Biochemist: The target is a STAS-like domain-containing protein from Xanthomonadaceae, and the binder is a 94-residue minibinder.

Target: MNKTYSIEETDLASRASAAALRNEVEDVLRSGHVVLDFKSVLSVSESYADEFFGVLIEHYSIAWVFGRLQVIGTSPEVVRTIRKAIRYRLELAERRRSRDVVLCEVKDAVRQHVAAFA

Starting binder: MSKEKVRLTLEEQELLLEGGLEPKPNPSIVDYVEIQLKGALKVIEMIVKKYGLESAKEIRKKIKKALKEIKGMSPEEALEAKKEIFDAINELSN

Modelled complex:
């Protein structure tokens, strides 16, 4: 089942409205395909892009989301903003994994230093 | 099919994003899907090269078949083929 959402707003900036649309779209994504038509959209804030796309990708995965979701009618500037928000989430997850390893190493080094002075 | 999992690199994940966002002017839905399947094929070729997984080779075969047939598909058929392939990649990687 395919559903097309034609976005009427020209400036997408609110996290609250992004979350509302995400929740509606997510229900359809679980059982079918969604096309988001951005032909009227002139701008998307980083916050909006993160709340819609970033949160979806974090909850599911890039393959799950983009296997079911197609965005059309975007301007190059809107595409750059959306890709940036997605990449930020992917990089943050990667940095979290690396940081957890480094923090364990730092905690071990500090513990050894404290023990040496006790 | 396979329980073996791999973790996709950032590069591989961005290749899965290609064609999923389309600037103006718009090509058809089938054209979008073709671009996305070509991105997915690049990812699967990298996985096969790195790991040699039989499940990845099966996905590669499905992608190549879909790309051969894509111009004869309706938009609905193309979207379903994409979903099936991307679901298989998701199962392989998550």
């Amino acid at each position: 089942m395919n559903k097309t959402y034609s976005i009427e707003e020209t400036d997408l900036a609110s996290r609250a409205s992004a979350a509302a649309l995400r929740n509606e779209v997510e229900d359809v994504l679980r059982s079918g395909h969604v096309v988001l038509d951005f032909k009227s959209v002139l701008s998307v804030s980083e916050s909006y892009a993160d709340e819609f796309f970033g949160v979806l990708i974090e909850h599911y995965s890039i393959a799950w989301v983009f296997g079911r979701l197609q965005v059309i009618g975007t301007s190059p500037e809107v595409v750059r903003t959306i890709r940036k928000a997605i990449r930020y989430r992917l990089e943050l997850a990667e940095r979290r994994r690396s940081r957890d390893v480094v923090l364990c190493e730092v905690k071990d080094a500090v513990r050894q230093h404290v023990a040496a002075f006790a | 099919m396979s329980k073996e999992k791999v973790r996709l690199t950032l590069e591989e994940q961005e290749l899965l994003l290609e064609g999923g966002l389309e600037p103006k002017p718009n090509p058809s839905i089938v054209d979008y899907v073709e671009i996305q399947l070509k991105g997915a094929l690049k990812v699967i070729e990298m996985i096969v090269k790195k790991y040699g997984l039989e499940s990845a080779k099966e996905i590669r075969k499905k992608i190549k078949k879909a790309l051969k047939e894509i111009k004869g598909m309706s938009p609905e058929e193309a979207l379903e083929a994409k979903k099936e392939i991307f679901d298989a990649i998701n199962e392989l990687s998550n």

How does it sit?

Structural biologist: Structures and binding effects here all come from a prediction model, not from experiments. The binder's first helix and following loop lay Leu10, Leu17 and Leu21 along a largely nonpolar target surface including Phe66, Ile86 and Leu90. Its second helix meets the target's strands, and its fourth sets Phe86 against target Ala63, Phe66 and Gly67. Each trial is compared with the parent sequence, the best design so far, which only an improvement replaces.

Biochemist: What does Arg7Lys do, just before the first helix?

Structural biologist: Predicted affinity is essentially unchanged. Either side chain rests against target Arg97, so the pairing of positive charges persists.

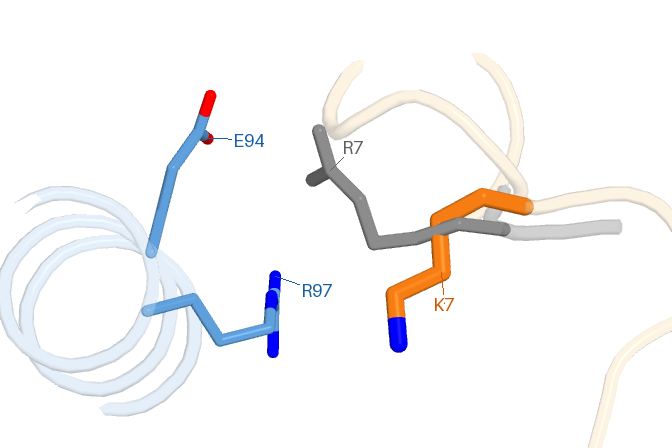
Binder Arg7Lys near target Glu94 and Arg97, with the old side chain gray, the new one orange and target residues blue. Throughout, dashed lines are the polar contacts of just the one model drawn; the description keeps to bonds found in a majority of the models.

Biochemist: And Asn26Asp, in the loop, with Phe86Lys?

Structural biologist: That variant is predicted to bind far worse, and the model cannot place it reliably. Binder Asn26 only grazes target Ile72 and Gly73, whereas Phe86 covers a nonpolar patch. Burying a lysine there is plausibly costly, but either mutation could be responsible.

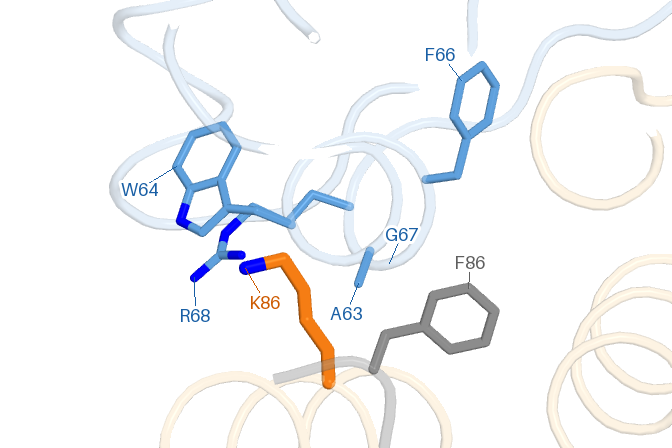
Binder Phe86Lys, laid onto the earlier pose, near target Ala63, Phe66 and Gly67.

Biochemist: What about Glu80Lys and Asn90Asp, in the fourth helix?

Structural biologist: The predicted effect is neutral. Binder residue 80 only brushes target His33 with either charge, and Asp90, similar in shape to asparagine, keeps the hydrogen bond to target Ser61.

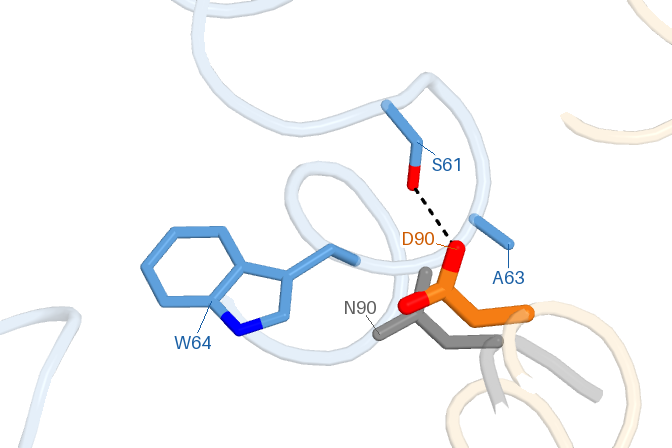
Binder Asn90Asp beside target Ser61, Ala63 and Trp64.

Biochemist: Leu21Val, together with Glu76Lys in the fourth helix?

Structural biologist: Predicted affinity holds steady. The shorter valine keeps target Phe66 and Val71 but loses Val79 and Ile82. Binder Glu22 gains a salt bridge to target Arg83, perhaps compensating, while residue 76 remains peripheral.

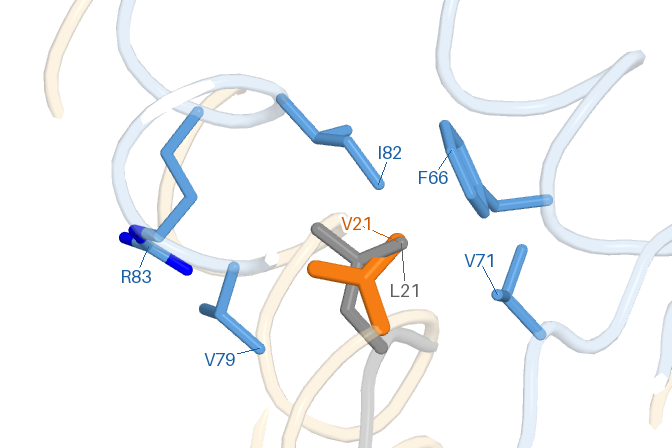
Binder Leu21Val among target Phe66, Val71, Val79 and Ile82.

Biochemist: How do Leu79His and Asp87Leu fare, in the fourth helix?

Structural biologist: They are predicted to leave binding much as it is. Binder His79 still lies against target His33 and adds a hydrogen bond to Asn2. Leucine cannot keep binder Asp87's salt bridge to target Arg68, so that bridge seems dispensable in this combination.

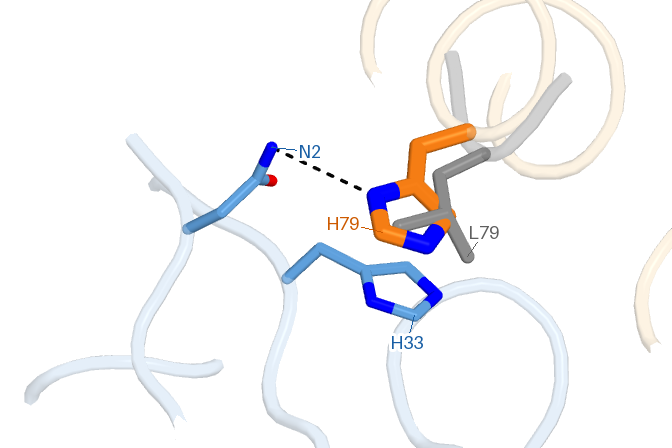
Binder Leu79His beside target Asn2 and His33.

Biochemist: And Asn26Gln with Asn90Gln?

Structural biologist: Predicted affinity decreases sharply. Binder Gln26 has no lasting target contact, and the longer Gln90 trades the hydrogen bond to target Ser61 for packing against Trp64. Both steep drops so far involve binder Asn26, which may support the loop's shape, though neither trial isolates it.

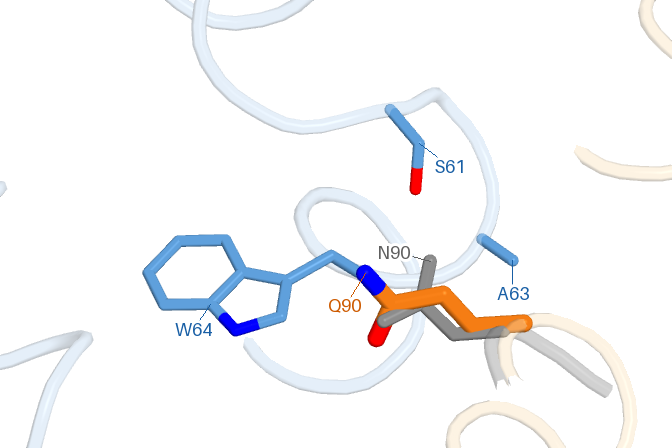
Binder Asn90Gln near target Ser61, Ala63 and Trp64.

Biochemist: What about Glu22Gln in the loop and Lys83Arg in the fourth helix?

Structural biologist: The pair is predicted to strengthen binding and enters the parent sequence. Binder Gln22 keeps backbone pairing with target Val71 and Gly73, and some bonding to Thr74. Binder Arg83 loses target His33 and still meets the like-charged Arg68. These contacts do not explain the gain.

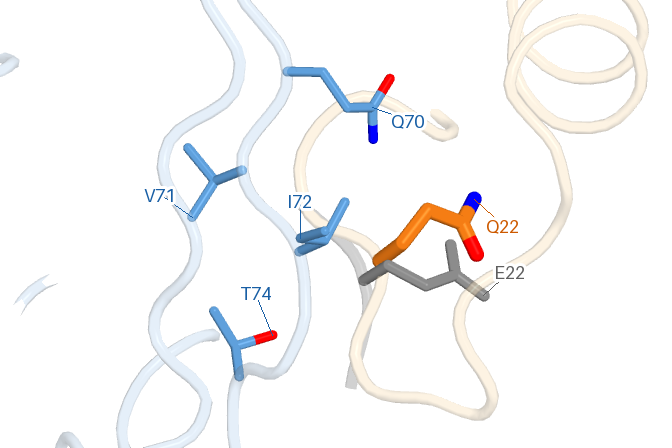
Binder Glu22Gln alongside target Gln70, Val71, Ile72 and Thr74.

Biochemist: From there, Glu18Gln in the first helix with Arg83Glu?

Structural biologist: Predicted affinity stays about level. Binder Gln18 just reaches target Arg83. Binder Glu83 replaces a like-charge pairing with a salt bridge to target Arg68 and hydrogen-bonds to His33. That looks attractive, but water competes for such polar partners, which may limit the benefit.

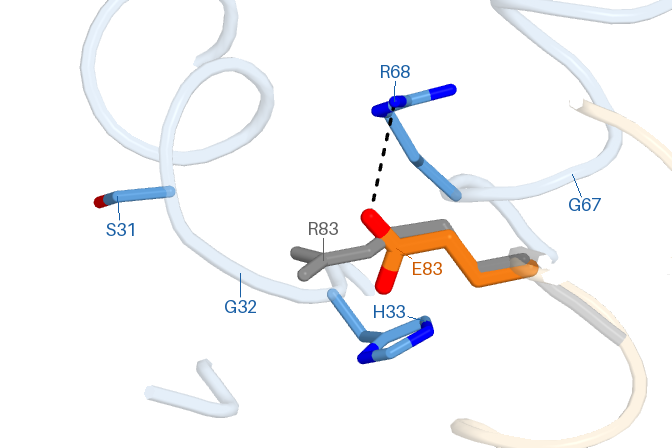
Binder Arg83Glu near target His33 and Arg68.

Biochemist: Leu10Val and Glu18Ala, both in the first helix?

Structural biologist: The predicted effect is negligible. Binder Val10 keeps leucine's contact with target Leu90 and adds Arg87 and Glu91, while Ala18 hardly reaches the target. A smaller nonpolar residue apparently suffices at position 10.

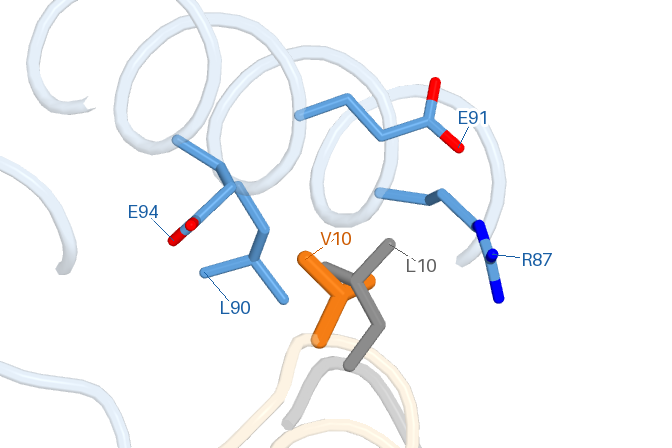
Binder Leu10Val against target Arg87, Leu90 and Glu91.

Biochemist: What does Gly39Ala do, in the second helix?

Structural biologist: Predicted affinity increases, and the parent sequence takes the mutation. Neither residue makes a steady target contact. Alanine favors helices more than glycine does, so I infer that it steadies the binder's own fold.

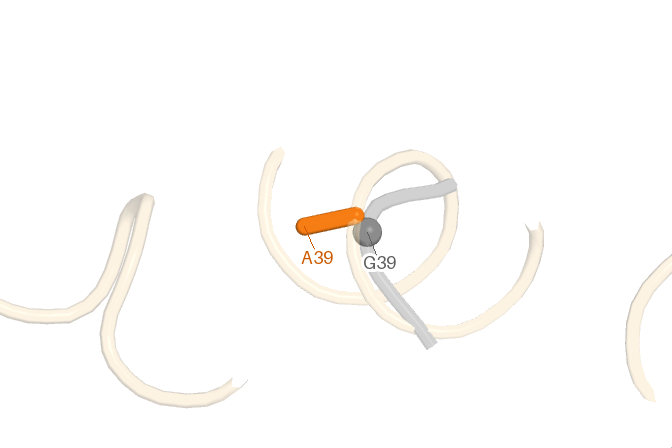
Binder Gly39Ala, with no target residue close enough to draw.

Biochemist: And Gly20Ala, ending the first helix, with Arg83Lys?

Structural biologist: This variant is predicted to bind better and becomes the parent sequence. Binder Ala20 packs against target Phe66, while glycine's backbone bond to Val71 disappears. The restored binder Lys83 touches target Gly32 and Arg68. The new methyl group may add nonpolar contact and firm up the helix, but its share cannot be separated from the lysine's.

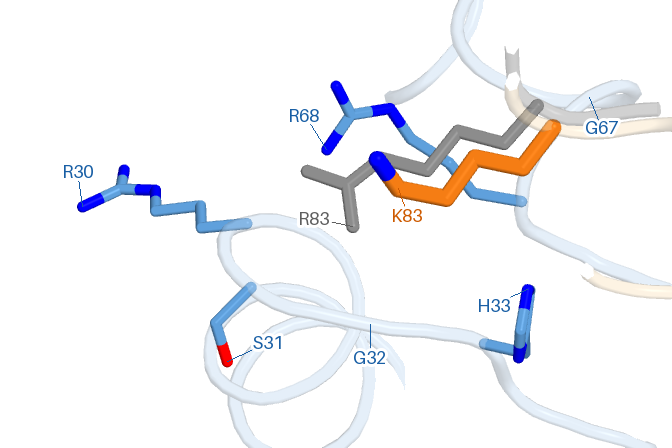
Binder Arg83Lys near target Gly32, His33 and Arg68.

Biochemist: What about Phe86Tyr?

Structural biologist: It makes no real difference to predicted affinity. The ring still covers target Ala63, Phe66 and Gly67, and the added hydroxyl finds no hydrogen-bond partner on the target.

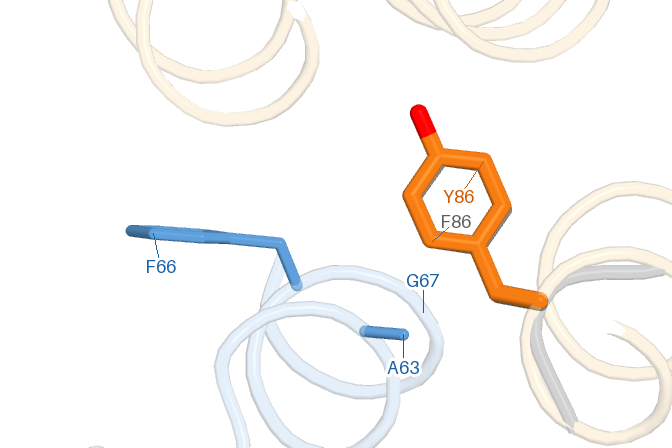
Binder Phe86Tyr against target Ala63, Phe66 and Gly67.

Biochemist: Leu10Met with Lys83Tyr?

Structural biologist: They are predicted to bind about as well as the parent sequence. Binder Met10 extends beyond target Leu90 to Glu91 and Glu94. Binder Tyr83 packs against target His33 and hydrogen-bonds to Arg68, so again removing the like charge brings no evident net gain.

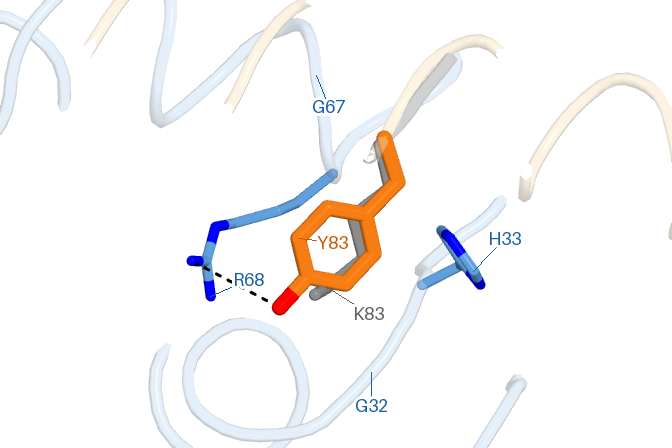
Binder Lys83Tyr near target His33 and Arg68.

Biochemist: And Leu17Ile with Tyr32Ser, in the first and second helices?

Structural biologist: Predicted affinity is comparable. Binder Ile17 keeps target Ile62, Arg83 and Ile86 but loses Phe66. The small Ser32 gives up tyrosine's packing on target Gln70 and Ile72 and its hydrogen bond to Gly73. New contacts, including binder Pro27 against target Ile72, may offset this.

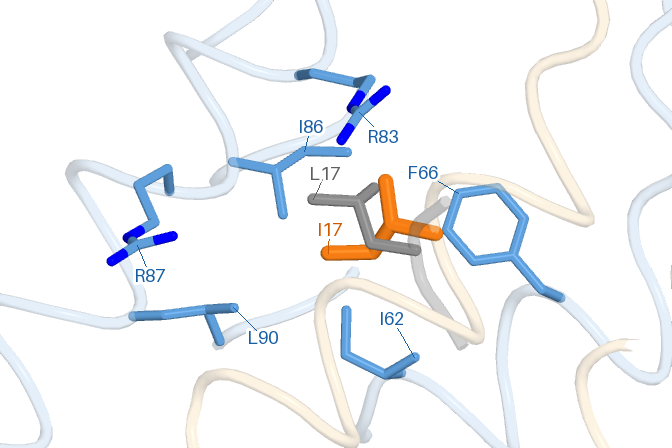
Binder Leu17Ile among target Ile62, Phe66, Arg83 and Ile86.

Biochemist: How about Pro23Phe, in the loop, with Tyr32Ile?

Structural biologist: The predicted effect is again neutral. Binder Phe23 keeps proline's contacts with target Pro76 and Val79 and spreads onto Thr74 and Ser75, while Ile32 only skims target Gln70 and Ile72. Gains and losses may cancel.

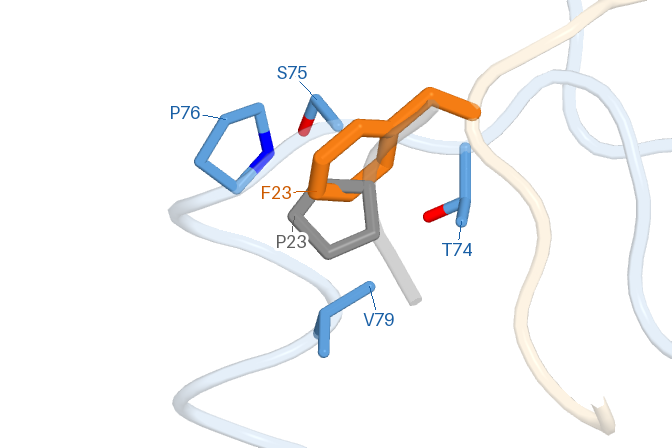
Binder Pro23Phe beside target Thr74, Ser75, Pro76 and Val79.

Biochemist: And Leu21Glu with Pro23Trp?

Structural biologist: Together they are predicted to weaken binding. Binder Glu21 forms salt bridges with target Arg83 and Arg87 but abandons Phe66, Val71 and Ile82. The bulky Trp23 keeps target Pro76 and loses Val79. The bridges probably cannot repay the lost nonpolar packing, though either mutation may contribute.

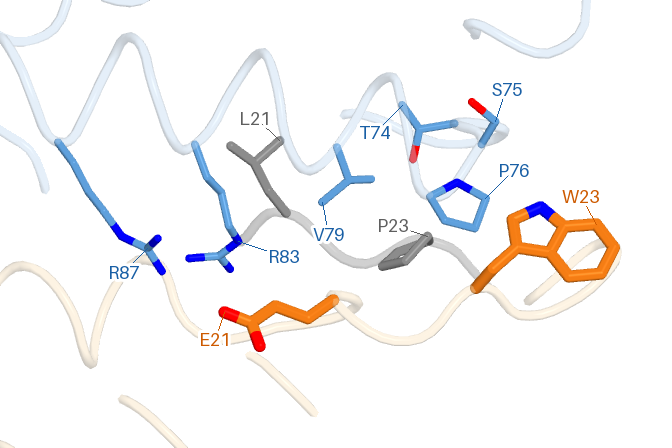
Binder Leu21Glu and Pro23Trp near target Pro76, Val79, Arg83 and Arg87, with the old binder laid onto the new pose.

Biochemist: Which design comes out best overall?

Structural biologist: The one carrying Gly20Ala, Glu22Gln and Gly39Ala, with residue 83 back to lysine. Its predicted affinity is far higher than the starting design's, and its interface is confidently modelled.

Final binder: MSKEKVRLTLEEQELLLEGALQPKPNPSIVDYVEIQLKAALKVIEMIVKKYGLESAKEIRKKIKKALKEIKGMSPEEALEAKKEIFDAINELSN

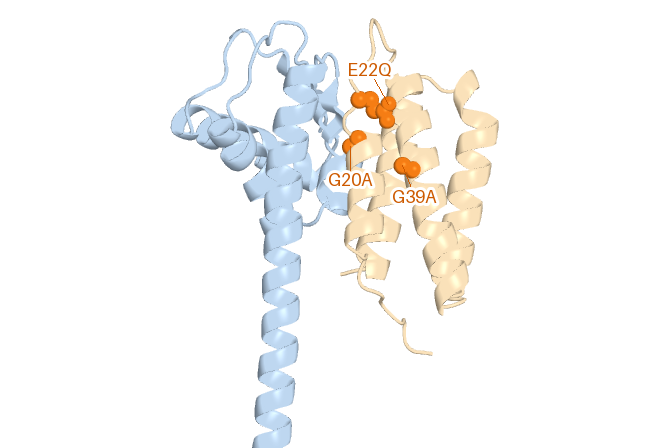
The whole final complex, with the target pale blue, the binder pale orange and side chains that differ from the start as orange spheres.

Biochemist: So what does this target want from a binder?

Structural biologist: The predictions favor nonpolar coverage of target Phe66 and its surroundings: leucine or isoleucine at binder position 17, leucine or valine at 21, and an aromatic ring at 86. A nonpolar residue at binder position 10 covers target Leu90, and asparagine or aspartate at 90 reaches target Ser61. They also favor alanine over glycine at binder position 39 and, less certainly since they arrive with other mutations, Ala20 and Gln22.

Binder positions 32 and 83 accept varied side chains, and extra salt bridges bring no clear predicted gain. The changes to avoid, each seen only in paired mutations, are charges at binder positions 21 or 86, tryptophan at 23, glutamine at 90 and replacement of Asn26.